Client: A leucine on a loop stands out in this site on the phosphotransferase system IIA component of Lactococcus garvieae.

The target is: MFSKSHKNKMFKEDVTIYAPMDGEIIDLTQVPEEIFAKKLMGEGYAIEPEVRGTKATIYSPASGEITICQGHAVGLRRADGLELFLHIGIDTVSLNGEPFDISLKIGDFVQGGEKIGSVRWHKIQEANLPLTTTVLITNTSSALENLQVNYGSAKSGKAIGEAIAKKK

My starting nanobody is: EVQLQASGGGLVQAGGSLRLSCAASRSNISTFISGWYRQAPGKQRELVASIASDGSTNYPDSVKGRFAISRDNAENTVYLQMNSLKPEDTAVYYCNTRDLIMEEFWGQGTQVTVSS

Predicted structure:
Amino acid sequence: MFSKSHKNKMFKEDVTIYAPMDGEIIDLTQVPEEIFAKKLMGEGYAIEPEVRGTKATIYSPASGEITICQGHAVGLRRADGLELFLHIGIDTVSLNGEPFDISLKIGDFVQGGEKIGSVRWHKIQEANLPLTTTVLITNTSSALENLQVNYGSAKSGKAIGEAIAKKK
Amino acid sequence: EVQLQASGGGLVQAGGSLRLSCAASRSNISTFISGWYRQAPGKQRELVASIASDGSTNYPDSVKGRFAISRDNAENTVYLQMNSLKPEDTAVYYCNTRDLIMEEFWGQGTQVTVSS
Repeated sequence: MFSKSHKNKMFKEDVTIYAPMDGEIIDLTQVPEEIFAKKLMGEGYAIEPEVRGTKATIYSPASGEITICQGHAVGLRRADGLELFLHIGIDTVSLNGEPFDISLKIGDFVQGGEKIGSVRWHKIQEANLPLTTTVLITNTSSALENLQVNYGSAKSGKAIGEAIAKKK
Repeated sequence: EVQLQASGGGLVQAGGSLRLSCAASRSNISTFISGWYRQAPGKQRELVASIASDGSTNYPDSVKGRFAISRDNAENTVYLQMNSLKPEDTAVYYCNTRDLIMEEFWGQGTQVTVSS
């Protein structure tokens, strides 16, 4: 299966970061997973989703090439080399992908704020797992110069700040 | 699919030192988040050291200043240097690693016994 946008090369820089869903953008340190909150996977931001029913569309947090796509987790590399990792929910690796319908392939290109799939919130809630969703810059120490995040209410796919890569 | 082999435990007198090794195979863990945990009989397993993807380290107060975690990416191995050991450090020590999708992999335990 091909998406038209997923076959195009990533050719321009886009330093903007985007809301992956409707909700409240919060500081990473408020995430109920110590690995994320203590920034063991890097700097980033999180969102407490606004749940309106059982299902929601997921949007790409940045423009780039897909490097990971497995259930709850989407990784991508921006044109400037920053690597971002979207983790939907907490401990949701244990659900073996069941709530998620994200059919990107490694090597696909996406634009920030583009629709990339969906999640069934009720499947996560039934497992008594938090919905808190996290975006991490996994090469923070080597590649990140500055991260500016607009905390507060956000609409899915909307720009919510910038991540500036270190100069080469 | 990552396999971890923990080793280096043993009997040591209080005040002594031990170095634990956790060798990984089947996957490179240089960008993973790795840690050492310990579990004494009848107690919950507790984190005693972690090393982040970027190499930064974290320790609980009970071992801070005495324990040091490190990683040798060329050998695909994580180490725990334990100095100034106390009888309360007696436990089975386990290493673990988490890949980028947060899948956990655990080594078998290695016994550390600190005699007074």

Consultant: That is target L40, which lies with I35 and M41 against binder I33. Numbering is sequential along each chain, with no antibody scheme. All structures and outcomes here are computed, not measured in an assay.

Client: With I to A at position 33, in CDR1, would the binder hold on more firmly?

Consultant: No, less firmly, by prediction. The mutant has no reliable pose, and alanine is probably too short to cover those three hydrophobic residues. I33 stays.

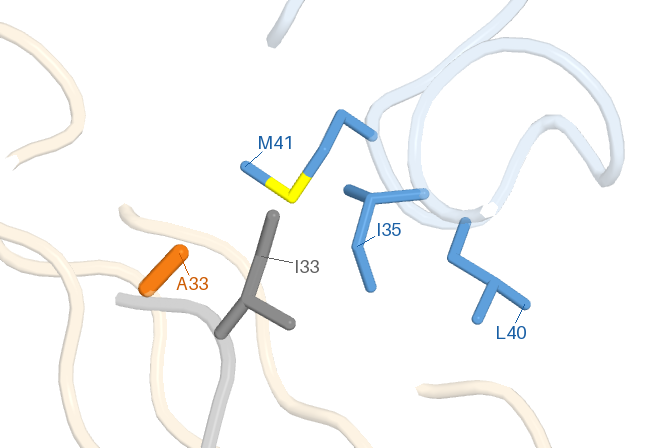
I to A at position 33, with the old side chain gray, the new one orange, and target I35, L40 and M41 blue. The close-ups each come from a single predicted structure, whose polar contacts are dashed; the text goes by what most predictions agree on, which may be fewer bonds.

Client: Tell me whether A to G at position 52 and S to K at 53, in CDR2, leave binding better or worse.

Consultant: Better, as modelled, so this becomes the working design. Packing at 52 and a backbone hydrogen bond at 53, both with target L40, fade to light touches, while K53 also grazes target E83 and T138. These contacts don't explain the gain.

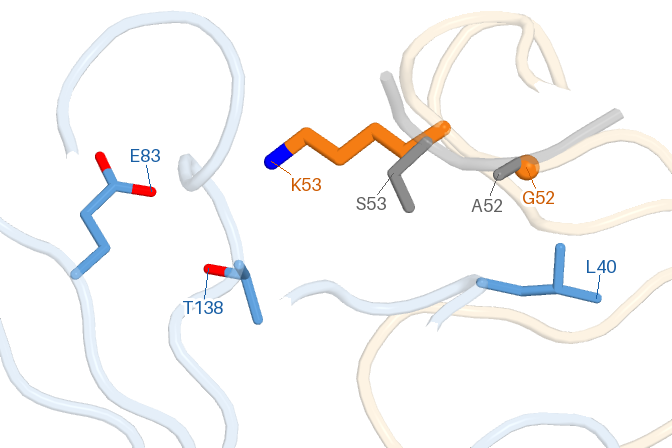
A to G at position 52 and S to K at 53, with target L40, E83 and T138.

Client: Would K to G at position 53, with I to L at 101 in CDR3, bind better or worse?

Consultant: Worse than the working design, in the prediction. G53 makes no lasting contact. L101 keeps target Q70 and the backbone hydrogen bond to H72 but loses A73, although binder L100 gains target F85. Either edit could be responsible.

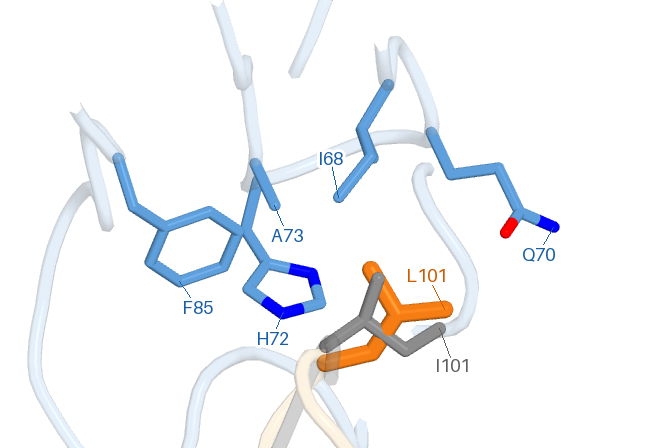
I to L at position 101, with target Q70, H72, A73 and F85.

Client: Is I to T at position 101 alone predicted to strengthen or weaken binding?

Consultant: Predicted to weaken it. Again target Q70 and H72 are held and A73 is lost, suggesting that smaller, polar threonine cannot fill the space as isoleucine does.

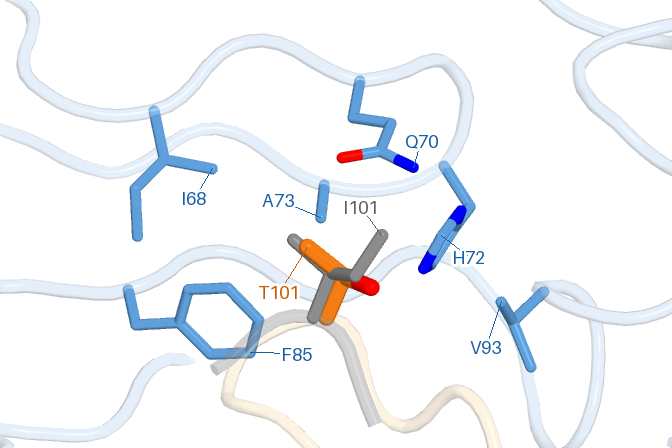
I to T at position 101, beside target Q70, H72 and A73.

Client: Judge K to F at position 53, N to Y at 58 and M to V at 102: does binding drop?

Consultant: Yes, predicted binding drops. In CDR2, light touches become packing: F53 against target M41 and T138, Y58 against target K38. In CDR3, V102 retains methionine's target partners I35, F36, M41 and H87. Shorter valine may fit them less snugly, but the contacts reveal no culprit.

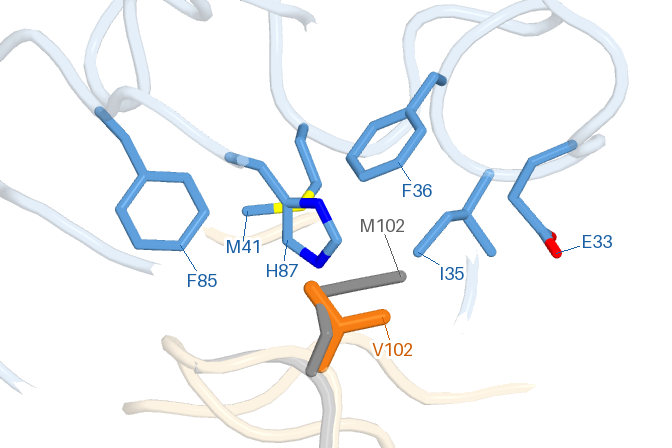
M to V at position 102, among target I35, F36, M41 and H87.

Client: Would I to V at position 33 give a firmer hold?

Consultant: Yes, a firmer one is predicted, and V33 joins the working design. It keeps target I35 and L40 while easing off M41. Binder K53 gains a backbone hydrogen bond with target L40, and binder R98 a salt bridge with target E33. Trimming one carbon may let the neighboring loops settle closer.

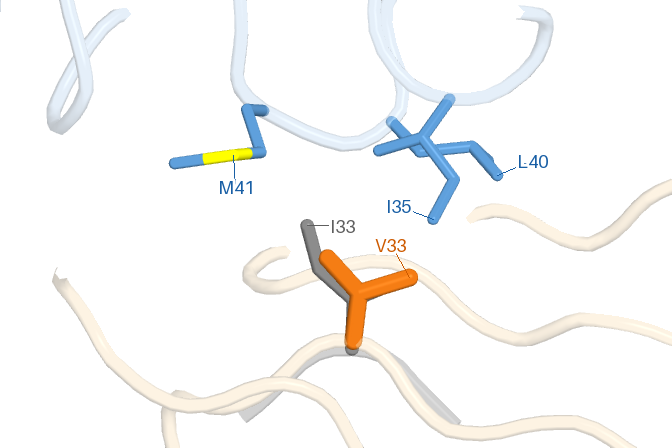
I to V at position 33, against target I35, L40 and M41.

Client: Does E to D at position 103, in CDR3, leave binding better or worse?

Consultant: Worse, as computed. Both acids rest against target V93, and binder K53 even gains a salt bridge with target E83, so the cost of the shorter chain is unexplained.

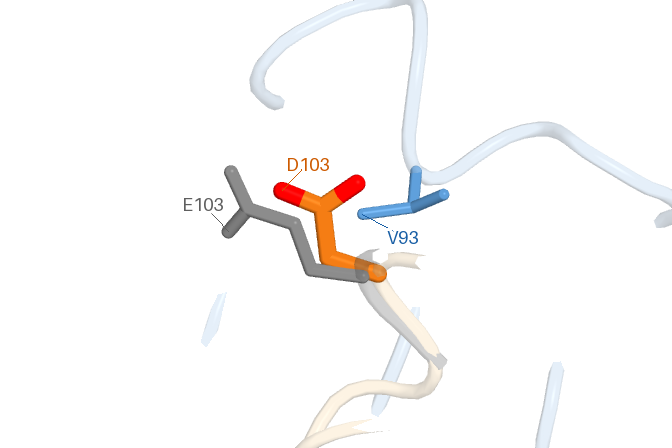
E to D at position 103, beside target V93.

Client: How would S to L at position 50, G to F at 52 and R to H at 98 compare with the working design?

Consultant: Far worse, by prediction. L50 and F52 press on target L40, previously just brushed from there, and F52 reaches target M41. But binder V33 loses target I35 and L40, K53 loses its backbone bond, and H98 gives up the target E33 salt bridge and most contact with I35. Despite new contacts elsewhere, the added bulk may displace the binder.

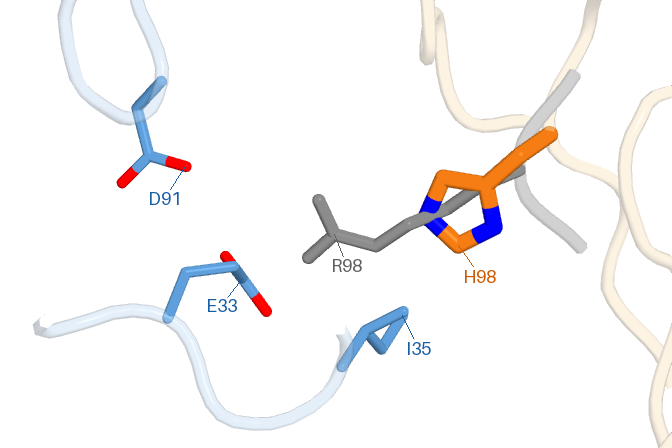
R to H at position 98, with target E33, I35 and D91.

Client: Is M to I at position 102 expected to strengthen or weaken binding?

Consultant: Expected to weaken it greatly. Methionine nestles among target E33, I35, F36, M41 and H87, whereas this mutant cannot be placed reliably. The pocket seems to need a long, flexible chain without branching near the backbone.

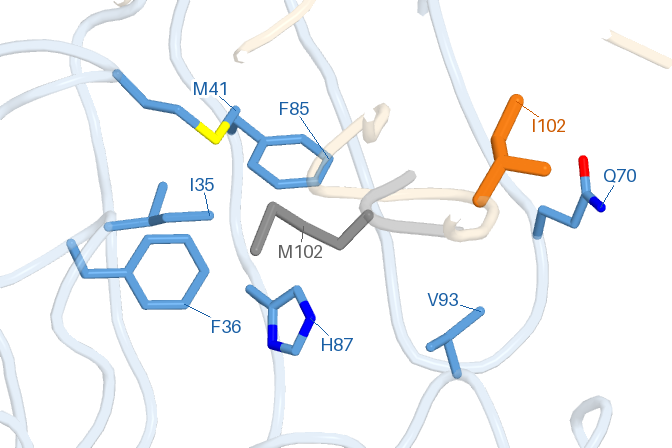
M to I at position 102, laid onto the earlier design's pose, with target I35, F36, M41 and H87.

Client: Take I to V at position 29, S to T at 56 and I to V at 101: does binding drop?

Consultant: Yes, in the model. Position 29 stays off the interface, and the light touch at 56 moves from target L40 to S141. V101 keeps its backbone bond but stops packing against target H72 and A73, while binder M102 and E103 lose target E33 and V93, respectively. Losing A73 echoes the other edits at 101, though nothing is isolated here.

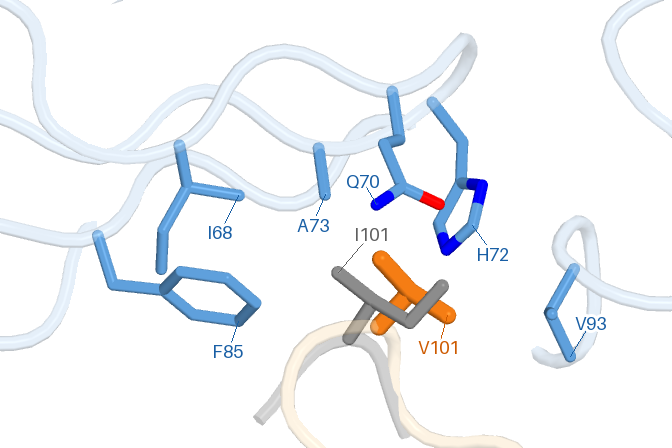
I to V at position 101, with target Q70, H72, A73 and V93.

Client: With D to K at position 54, N to I at 58 and L to V at 100, would the hold be firmer?

Consultant: No, the predicted hold is looser. K54 only grazes target S141, which aspartate lay against, and position 100 remains marginal. I58 adds target L40 to its K38 contact, but binder V33 and K53 lose their grip on L40, so the new contact may compete with older ones.

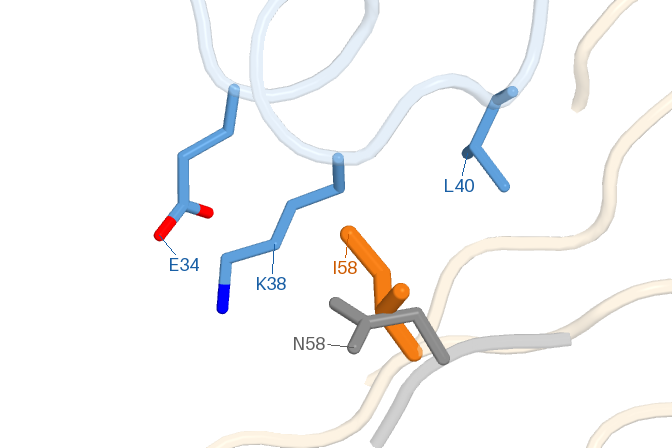
N to I at position 58, near target E34, K38 and L40.

Client: Tell me how D to G at position 54 with S to T at 56 leaves binding.

Consultant: Better, by prediction, and both enter the working design. T56 lies against target L40, which serine only brushed, plausibly through its extra methyl. G54 largely releases target S141, and binder K53 gains a salt bridge with target E83. Neither edit can take sole credit.

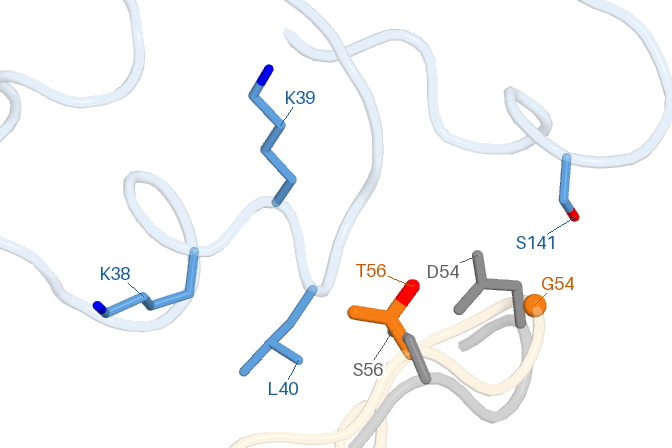
D to G at position 54 and S to T at 56, with target L40 and S141.

Client: Would V to L at position 33, G to I at 52 and K to H at 53 bind better or worse?

Consultant: Far worse, as modelled. L33 meets target I35, L40 and M41, as valine now does. I52 and binder F32 gain target M41 and T138, but H53 loses both the backbone bond and the salt bridge. Binder T56, N58 and E103 lose their packing too, suggesting a shifted binder.

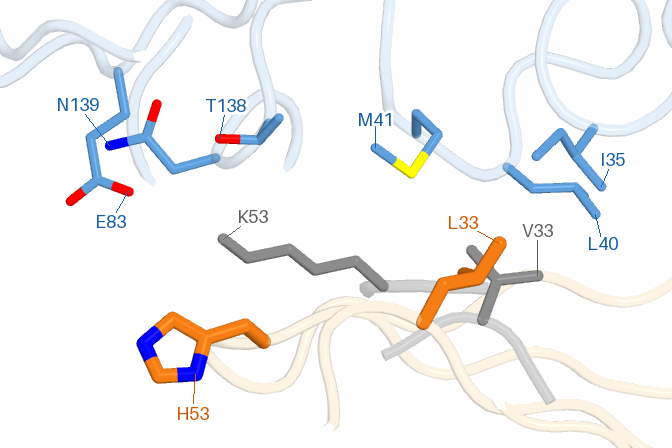
V to L at position 33 and K to H at 53, with target L40, M41, E83 and T138.

Client: Are F to W at position 32, S to M at 34 and S to N at 50 predicted to strengthen or weaken binding?

Consultant: Predicted to strengthen it, and all three carry forward. N50 turns a light touch on target L40 into packing, although binder K53 loses its backbone bond. The two CDR1 positions make no stable target contact before or after, so any contribution from them is presumably indirect.

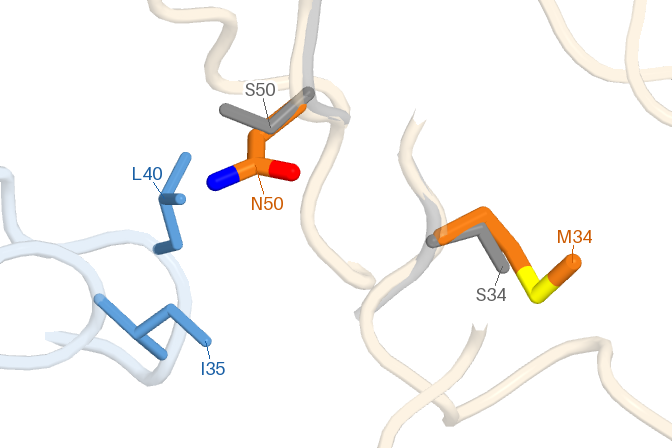
S to N at position 50 and S to M at 34, with target I35 and L40.

Client: Would V to I at position 33 with G to Y at 52 hold more firmly?

Consultant: No, far less firmly, the prediction says. Y52 leans on target I35 and L40, while binder positions 33, 50 and 56 all lose L40, and N58 loses target K38. The ring probably crowds out its neighbors.

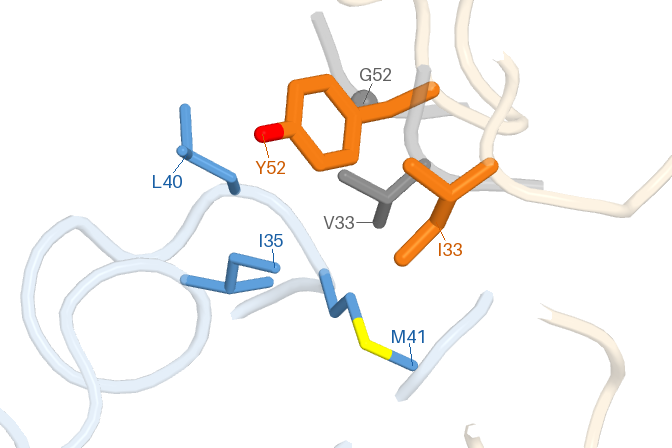
V to I at position 33 and G to Y at 52, with target I35, L40 and M41.

Client: Do V to S at position 33 and N to S at 58 leave binding better or worse?

Consultant: Much worse, as computed. S33 only skims target I35, where valine covered I35, L40 and M41. S58 slips back from target K38, and binder M102 loses target M41. As with alanine, position 33 may be underfilled.

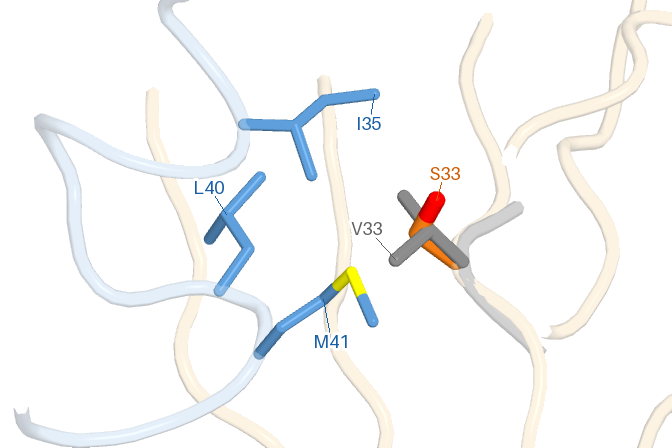
V to S at position 33, facing target I35, L40 and M41.

Client: Would T to E at position 56 with M to T at 102 bind better or worse?

Consultant: Far worse, by prediction. E56 still meets target L40, but T102 loses all of methionine's partners and merely grazes target V93. Binder I101 loses target H72 and A73, though binder N58 gains a hydrogen bond to target E34. Emptying the methionine pocket probably unseats CDR3.

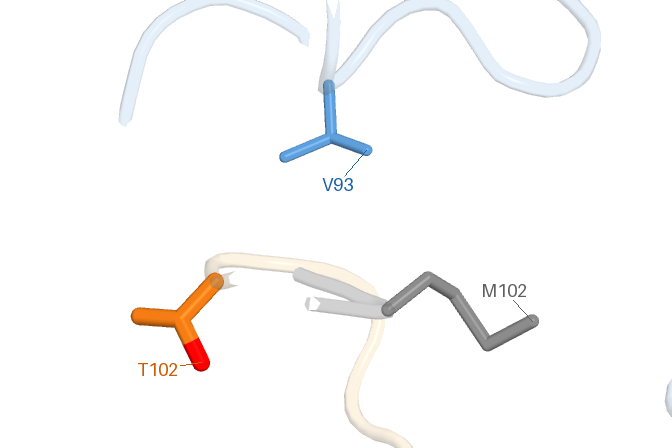
M to T at position 102, with the old binder laid onto the new pose, near target V93.

Client: Which design comes out best?

Consultant: The one carrying W32, V33, M34, N50, G52, K53, G54 and T56. It is predicted to bind far better than the start, with a confidently modelled interface.

Its sequence is: EVQLQASGGGLVQAGGSLRLSCAASRSNISTWVMGWYRQAPGKQRELVANIGKGGTTNYPDSVKGRFAISRDNAENTVYLQMNSLKPEDTAVYYCNTRDLIMEEFWGQGTQVTVSS

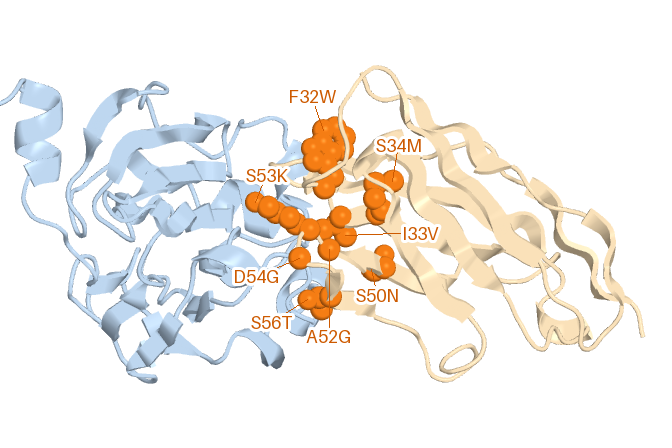
The final complex, with the target pale blue, the binder pale orange, and side chains that differ from the start as orange spheres.

Client: What does this target want from a binder?

Consultant: The predictions favor two hydrophobic anchors in CDR3: flexible methionine at 102 among target I35, F36, M41 and H87, and isoleucine at 101 against target Q70, H72 and A73. Binder R98 and E103 flank them, on target I35 and V93. Around target L40 they favor modest side chains, namely binder V33, N50 and T56, with glycine leaving room at 52 and N58 resting on target K38.

They disfavor alanine or serine at 33, replacements at 101 that give up target A73, branching near the backbone at 102, and a shorter acid at 103. Bulk at 52 also looks costly, though it only appears alongside other edits.